# Reshaping a minibinder for DNA polymerase subunit beta

The target is DNA polymerase subunit beta from Bacillota.

Target sequence: MNCQIFKQRMIIMLTPDEKKKYASGWTKRLKEKETKIKQNHKKALDKAIKIAEILKSKYGVEKVVLFGSIASGKFWEHSDIDIAVYGIDEERYMDIIWEASQLASPFKVDLVPIEKISDKLKRKIENEGMKL

Starting binder: NDEKRRNLERFLEQFARVADRQIRRLRELKERIRDGDGDDDDRREARRLKRLIRRYIDKTMDRVDRKAPDFRDDARDVLRFLRRRLDRLD

A model of the two together, with the target as the first chain:
């Protein structure tokens, strides 16, 4: 059954008071979900900025670029912090993963060295990513 | 706390993948040296890589014990497995 057609038929059959309650409940729930997602997106961005600062200052990383849903504005309930890193020192890579993971909590972080990804993904990051 | 457990699990997955790759690289170096094909650069790299992998495993075990004791058992299983693989390359 088409969800919009079903909803339209239900609304037509309701009393004026029931129409108010039914529409109000859906609108309130949608607005609360959207507000929570926006709040979490802000929190994730703040953590990503902090991670980038630490990676550059403490670990000498050349450049940090956000990609994925956090960078594209399509952030959702279970979005990760996706970070591409330029100029990573292999001897410090595991320390960097650990520290980024701690700073990102409660969000999951995926950290990828740009030197180790496919050219296709690299171009996508360079074209669509957010430089931090 | 389910979010903290999932974050630690994601970290351990990333850590294990990187450590596994490095252990395989170390094994290849040791095989080359054992077969007589290795040079002094290979021997230095093998020693460096072994010390690096061991340091990371030990450091991660300490980090989990101190900062995430509720998830310690899960992390220890992964870290002990990697430690045994590394030690077998002596």

The structures and effects described here are predictions from a structural model, plausible but untested by experiment.

## Glu3 to Met, Gln14 to Val and Tyr56 to Trp

This variant's predicted affinity stays about level with the starting binder, which remains the template, the design that new swaps are made on. In the binder's first helix, Met3 gives up contact with the target's Pro106, while Val14 keeps the target's Ile97 but loses a hydrogen bond to its Val109 backbone. In the second helix, Trp56 moves a backbone hydrogen bond from the target's Glu91 to Glu90 and adds contact with its Tyr93. Gains and losses may cancel.

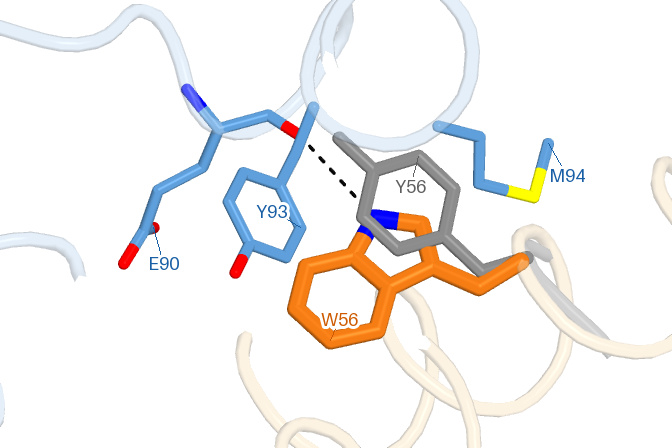
Tyr56 to Trp near target Glu90, Tyr93 and Met94, with the old binder laid onto the new pose, the old side chain gray, the new one orange and target residues blue. Only one of the repeated predictions is pictured each time, with dashes for its possible hydrogen bonds; the description keeps to bonds found in a majority of the models.

## Lys59 to Ala

Given Ala in place of Lys59, the binder is predicted to bind worse. Lys59, in the second helix, forms a salt bridge with the target's Asp95, which alanine cannot replace. The variant has no reliable placement on the target, and the template keeps lysine.

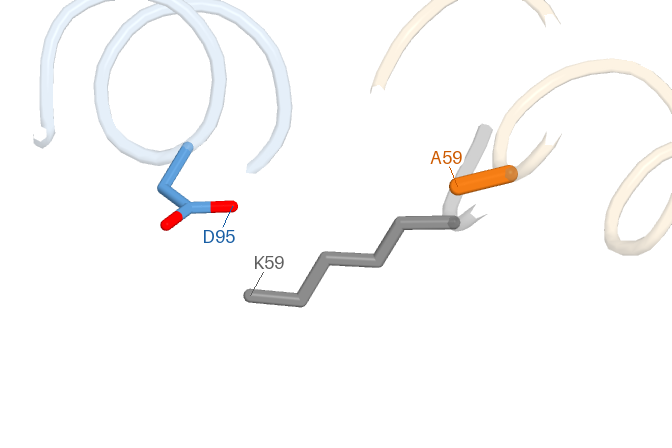
Lys59 to Ala beside target Asp95.

## Gln14 to Leu

The Leu14 form is predicted to grip the target far more tightly, and becomes the template. Glutamine lies against the target's Ile97 and hydrogen-bonds to its Val109 backbone. Leucine gives up that bond but nestles against Ile97, Val109 and Asp110, suggesting that this partly greasy patch prefers hydrophobic packing. The binder's Glu13 also gains a salt bridge with the target's Lys108.

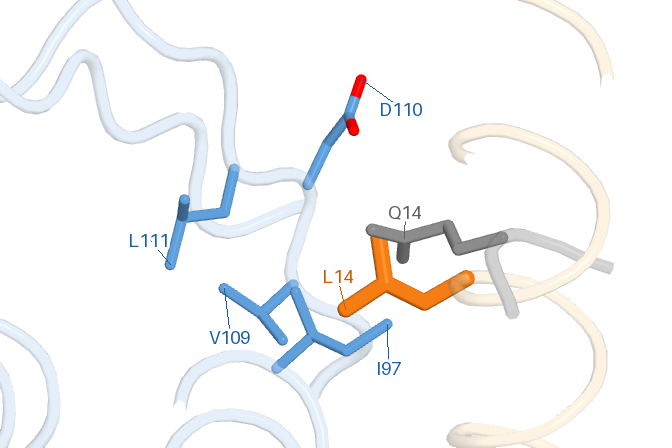
Gln14 to Leu among target Ile97, Val109, Asp110 and Leu111.

## Arg10 to Asn, Arg21 to Leu and Tyr56 to Lys

With these swaps, the modelled complex seems far more loosely bound, and the template stands. They remove Arg10's hydrogen bond to the target's Ser105, Arg21's salt bridge with its Asp110, and the Tyr56 ring that covers its Tyr93 and Met94. No dependable arrangement emerges, and this design alone cannot assign blame.

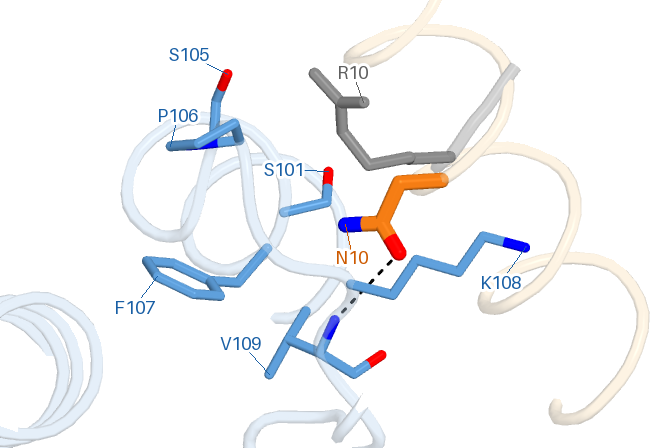
Arg10 to Asn near target Ser105, Pro106 and Lys108.

## Arg10 to Gln

The Gln10 variant's predicted affinity roughly matches the template's, so the swap is dropped. Arginine reaches the target's Ser105, Pro106 and Lys108, whereas glutamine keeps only Lys108. The binder's Asn7 switches its hydrogen bonding from the target's Ser105 to Ser101 and Gln102, perhaps compensating.

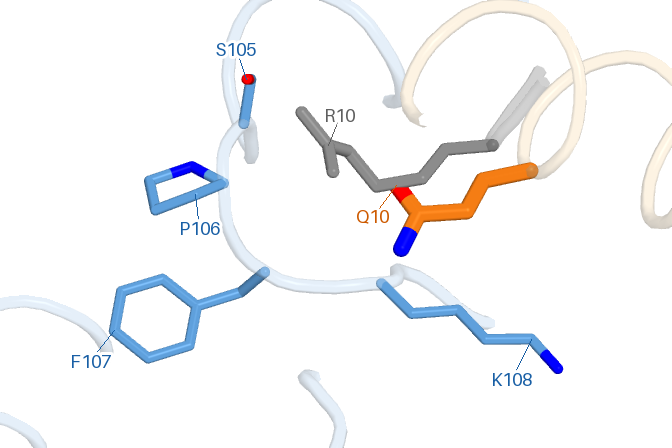
Arg10 to Gln beside the target loop from Ser105 to Lys108.

## Phe11 to Val, Gln22 to Leu and Arg63 to Val

Given these swaps, the binder is expected to bind worse, so none is kept. Val11 still meets the target's Ile97 and Trp98, but with less surface than a ring offers. Position 22 loses a faint contact with the target's Tyr93, and Val63 stays against its Trp98 but cannot form arginine's salt bridge with Asp95. Losing either the ring or the charge could be responsible.

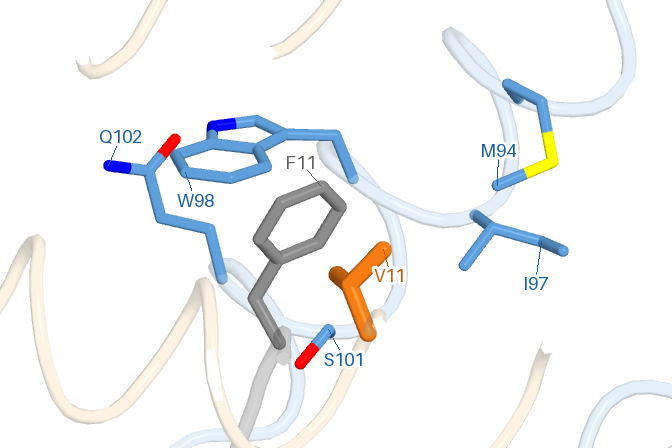
Phe11 to Val near target Ile97, Trp98 and Ser101.

## Val18 to Ala

The Ala18 form is predicted to grip far less tightly, and valine stays. Both side chains, set in the first helix, touch the target's Tyr93, so the contacts hardly explain the size of the drop. Alanine may leave a gap against the aromatic ring.

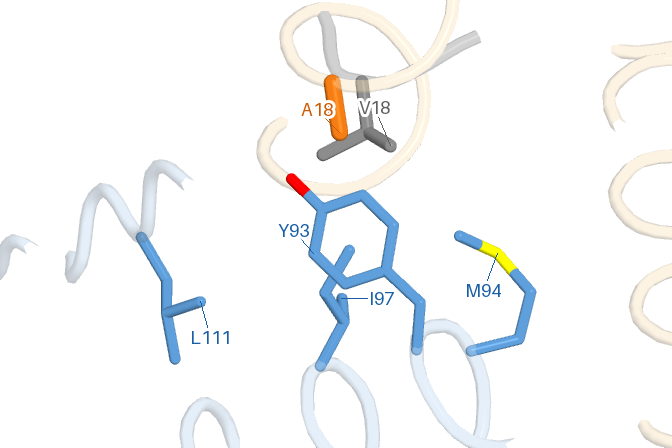
Val18 to Ala near target Tyr93, Met94 and Ile97.

## Arg10 to Asn

With Asn10 alone, the modelled complex seems about as tightly bound, and the template is unchanged. Like glutamine, asparagine keeps the target's Lys108 and lets go of its Ser105 and Pro106. Arginine's charge and reach appear dispensable here.

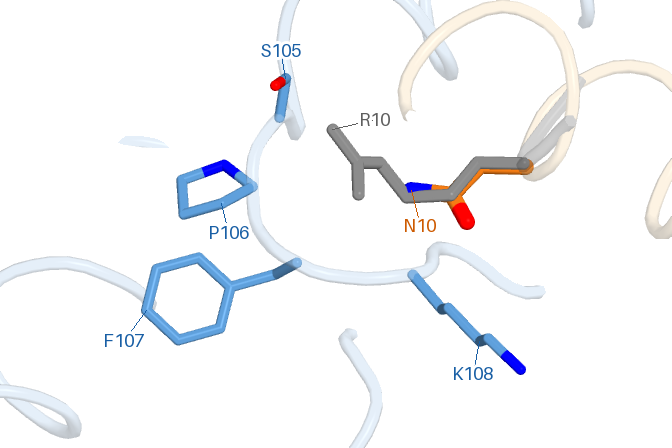
Arg10 to Asn beside target Ser105, Pro106, Phe107 and Lys108.

## Leu8 to Val, Arg10 to Asn and Arg21 to Leu

This variant's predicted affinity rises above the template's, and all three swaps carry forward. Val8, like leucine, only grazes the target's Trp98. Asn10 now rests against the target's Ser101 and Lys108 and hydrogen-bonds to its Val109 backbone. Leu21 trades the salt bridge with the target's Asp110 for contact with its Lys116.

Asn10 alone made no clear difference, so the gain cannot be pinned on one swap. Since Asn10 and Leu21 are tolerated here, Tyr56 to Lys becomes the main suspect in the earlier design that shared them.

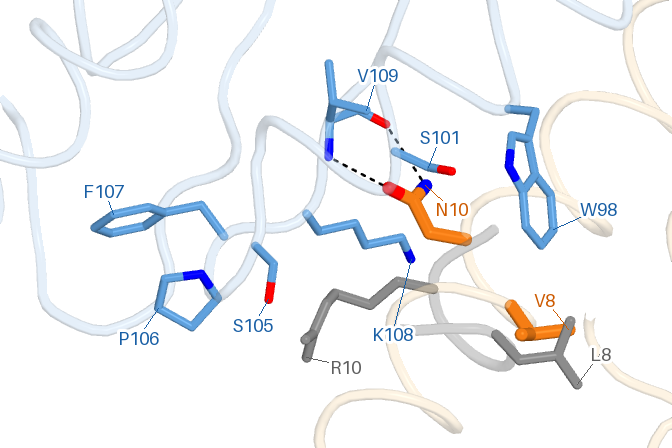
Arg10 to Asn and Leu8 to Val near target Trp98, Ser101, Lys108 and Val109.

## Glu3 to Arg, Arg17 to Met and Leu52 to Thr

Given these swaps, the binder is predicted to bind far worse, and the template stands. In the template, Glu3 hydrogen-bonds to the target's Ser105, Arg17 pairs with its Asp110, and Leu52 leans on its Glu90 and Glu91. The variant has no trustworthy placement, and the reversed charge, lost salt bridge and smaller side chain could each contribute.

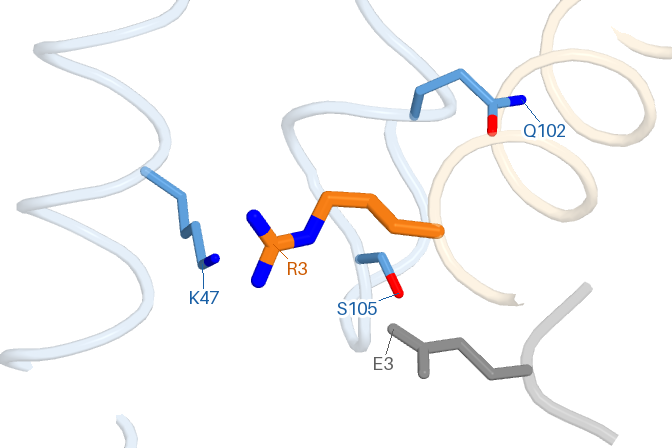
Glu3 to Arg near target Lys47, Gln102 and Ser105, with the variant laid onto the earlier design's pose.

## Thr60 to Val

The Val60 form is predicted to grip less tightly, so threonine stays. Valine turns a glancing touch on the target's Met94 into fuller contact, but the binder's Val18 loses Met94 and its Lys59 loses the salt bridge with the target's Asp95. The local gain apparently costs more elsewhere.

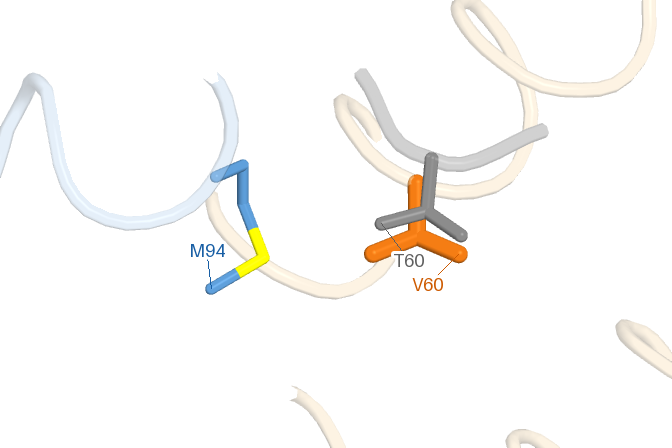
Thr60 to Val beside target Met94.

## Glu3 to Gln

With Gln3, the modelled complex seems just as tightly bound, and the template keeps glutamate. Both side chains hydrogen-bond to the target's Ser105, though glutamine leans toward its Pro106. A negative charge looks unnecessary at this end of the first helix.

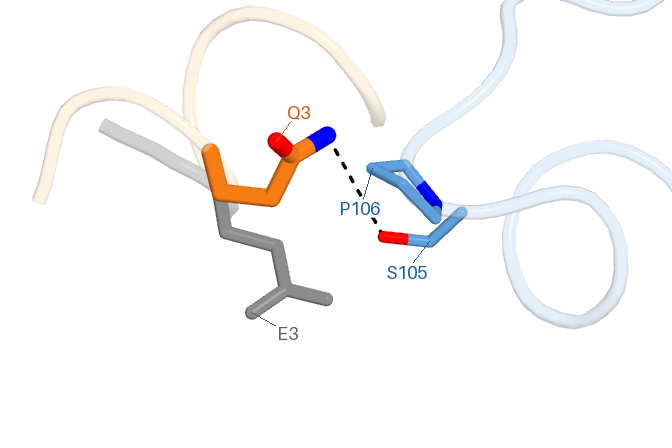
Glu3 to Gln beside target Ser105 and Pro106.

## Phe11 to Leu

The Leu11 variant's predicted affinity sinks far below the template's, and it is discarded. Phenylalanine lies across the target's Ile97 and Trp98, whereas the leucine variant cannot be placed with any certainty. Leucine is also hydrophobic, so the ring's broad, flat shape may be what matters.

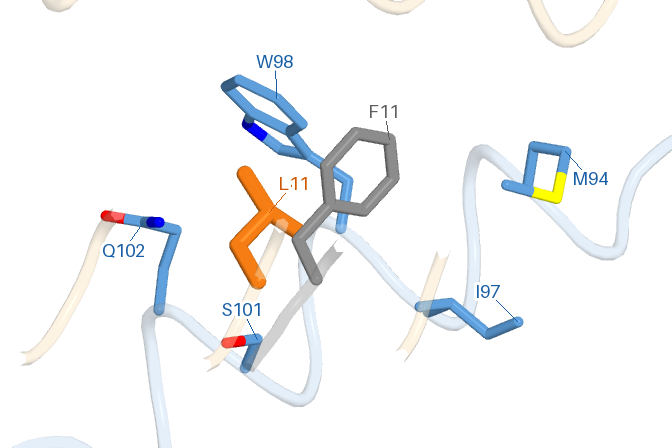
Phe11 to Leu near target Met94, Ile97 and Trp98.

## Leu52 to Arg

Given Arg at position 52, the binder is expected to bind far worse, so leucine stays. Leucine rests against the target's Glu90 and Glu91. Arginine might seem a natural partner for those acids, yet no convincing complex forms. Perhaps this spot needs a compact nonpolar side chain, especially with the binder's Arg48 and Arg55 already close by.

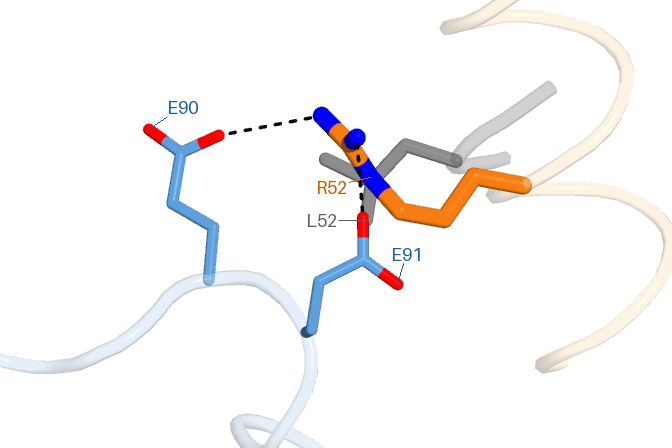
Leu52 to Arg beside target Glu90 and Glu91.

## Asn10 to Trp

The Trp10 form is predicted to grip far less tightly, and the template keeps asparagine. Tryptophan lies against the target's Phe107 and Lys108, but loses contact with its Ser101 and the hydrogen bond to its Val109 backbone. Since long, flexible arginine was tolerated earlier, rigid bulk may be the problem.

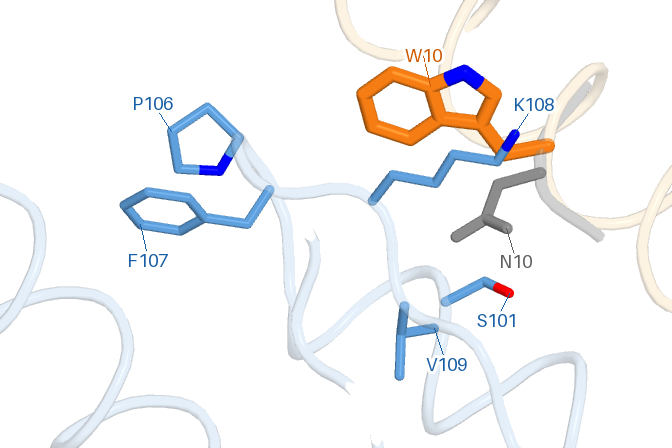
Asn10 to Trp near target Ser101, Phe107, Lys108 and Val109.

## Phe11 to Tyr

With Tyr11, the modelled complex seems more tightly bound, and this design becomes the template. Tyrosine preserves the ring against the target's Ile97 and Trp98, and its hydroxyl has no evident partner. The benefit may be indirect: the binder's Arg63 gains a hydrogen bond to the target's Met94 backbone, and its Arg25 reaches the target's Lys116.

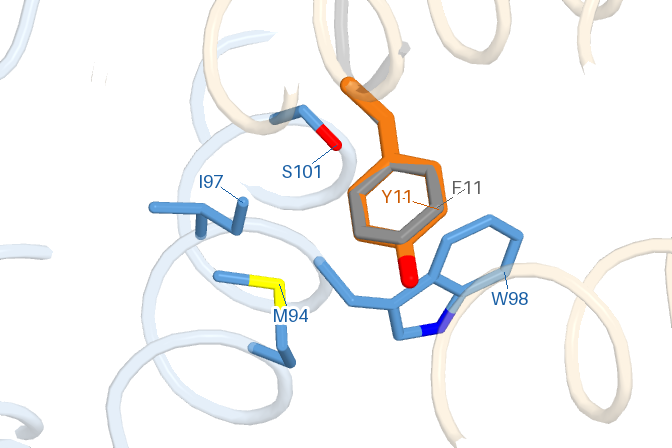
Phe11 to Tyr near target Met94, Ile97, Trp98 and Ser101.

## Asn7 to Asp

The Asp7 variant's predicted affinity stays about level with the template's, so asparagine remains. The similarly shaped aspartate keeps the hydrogen bond to the target's Ser105. The binder's Glu3 loses its own bond to that serine, at little apparent cost.

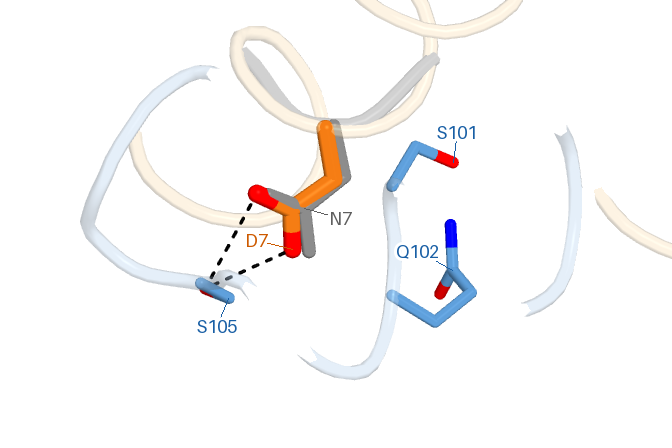
Asn7 to Asp near target Ser101, Gln102 and Ser105.

## The final design

The best design carries Leu8 to Val, Arg10 to Asn, Gln14 to Leu, Arg21 to Leu and Phe11 to Tyr. It is predicted to bind far better than the starting binder, with a confidently modelled interface.

Final binder: NDEKRRNVENYLELFARVADLQIRRLRELKERIRDGDGDDDDRREARRLKRLIRRYIDKTMDRVDRKAPDFRDDARDVLRFLRRRLDRLD

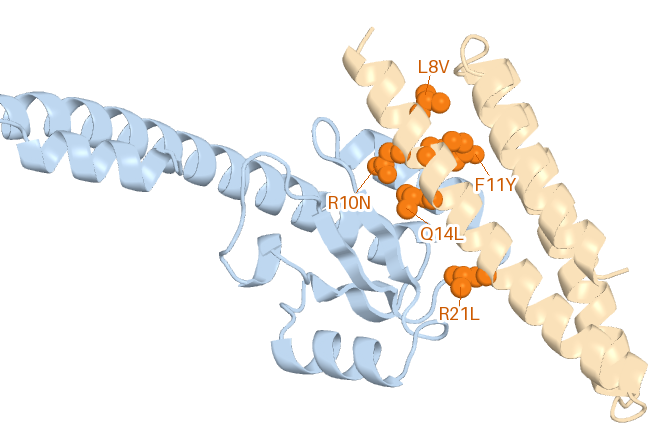
The final complex, with the target pale blue, the binder pale orange and side chains that differ from the start as orange spheres.

## What this target wants

The predictions favor a hydrophobic core against the target helix bearing Tyr93, Met94, Ile97 and Trp98. On the binder, that means an aromatic ring at 11, preferably tyrosine, with leucine at 14 and valine at 18. Position 56 probably needs a ring too, though that evidence comes from combined swaps.

Around this core, they favor the binder's Lys59 and probably Arg63 pairing with the target's Asp95, and Leu52 against its Glu90 and Glu91. Binder positions 3, 7 and 10, near the target's Ser105 loop, accept more than one polar side chain.

The predictions argue against removing the binder's ring at 11, shrinking 18 or 59 to alanine, or placing tryptophan at 10, arginine at 52 or valine at 60.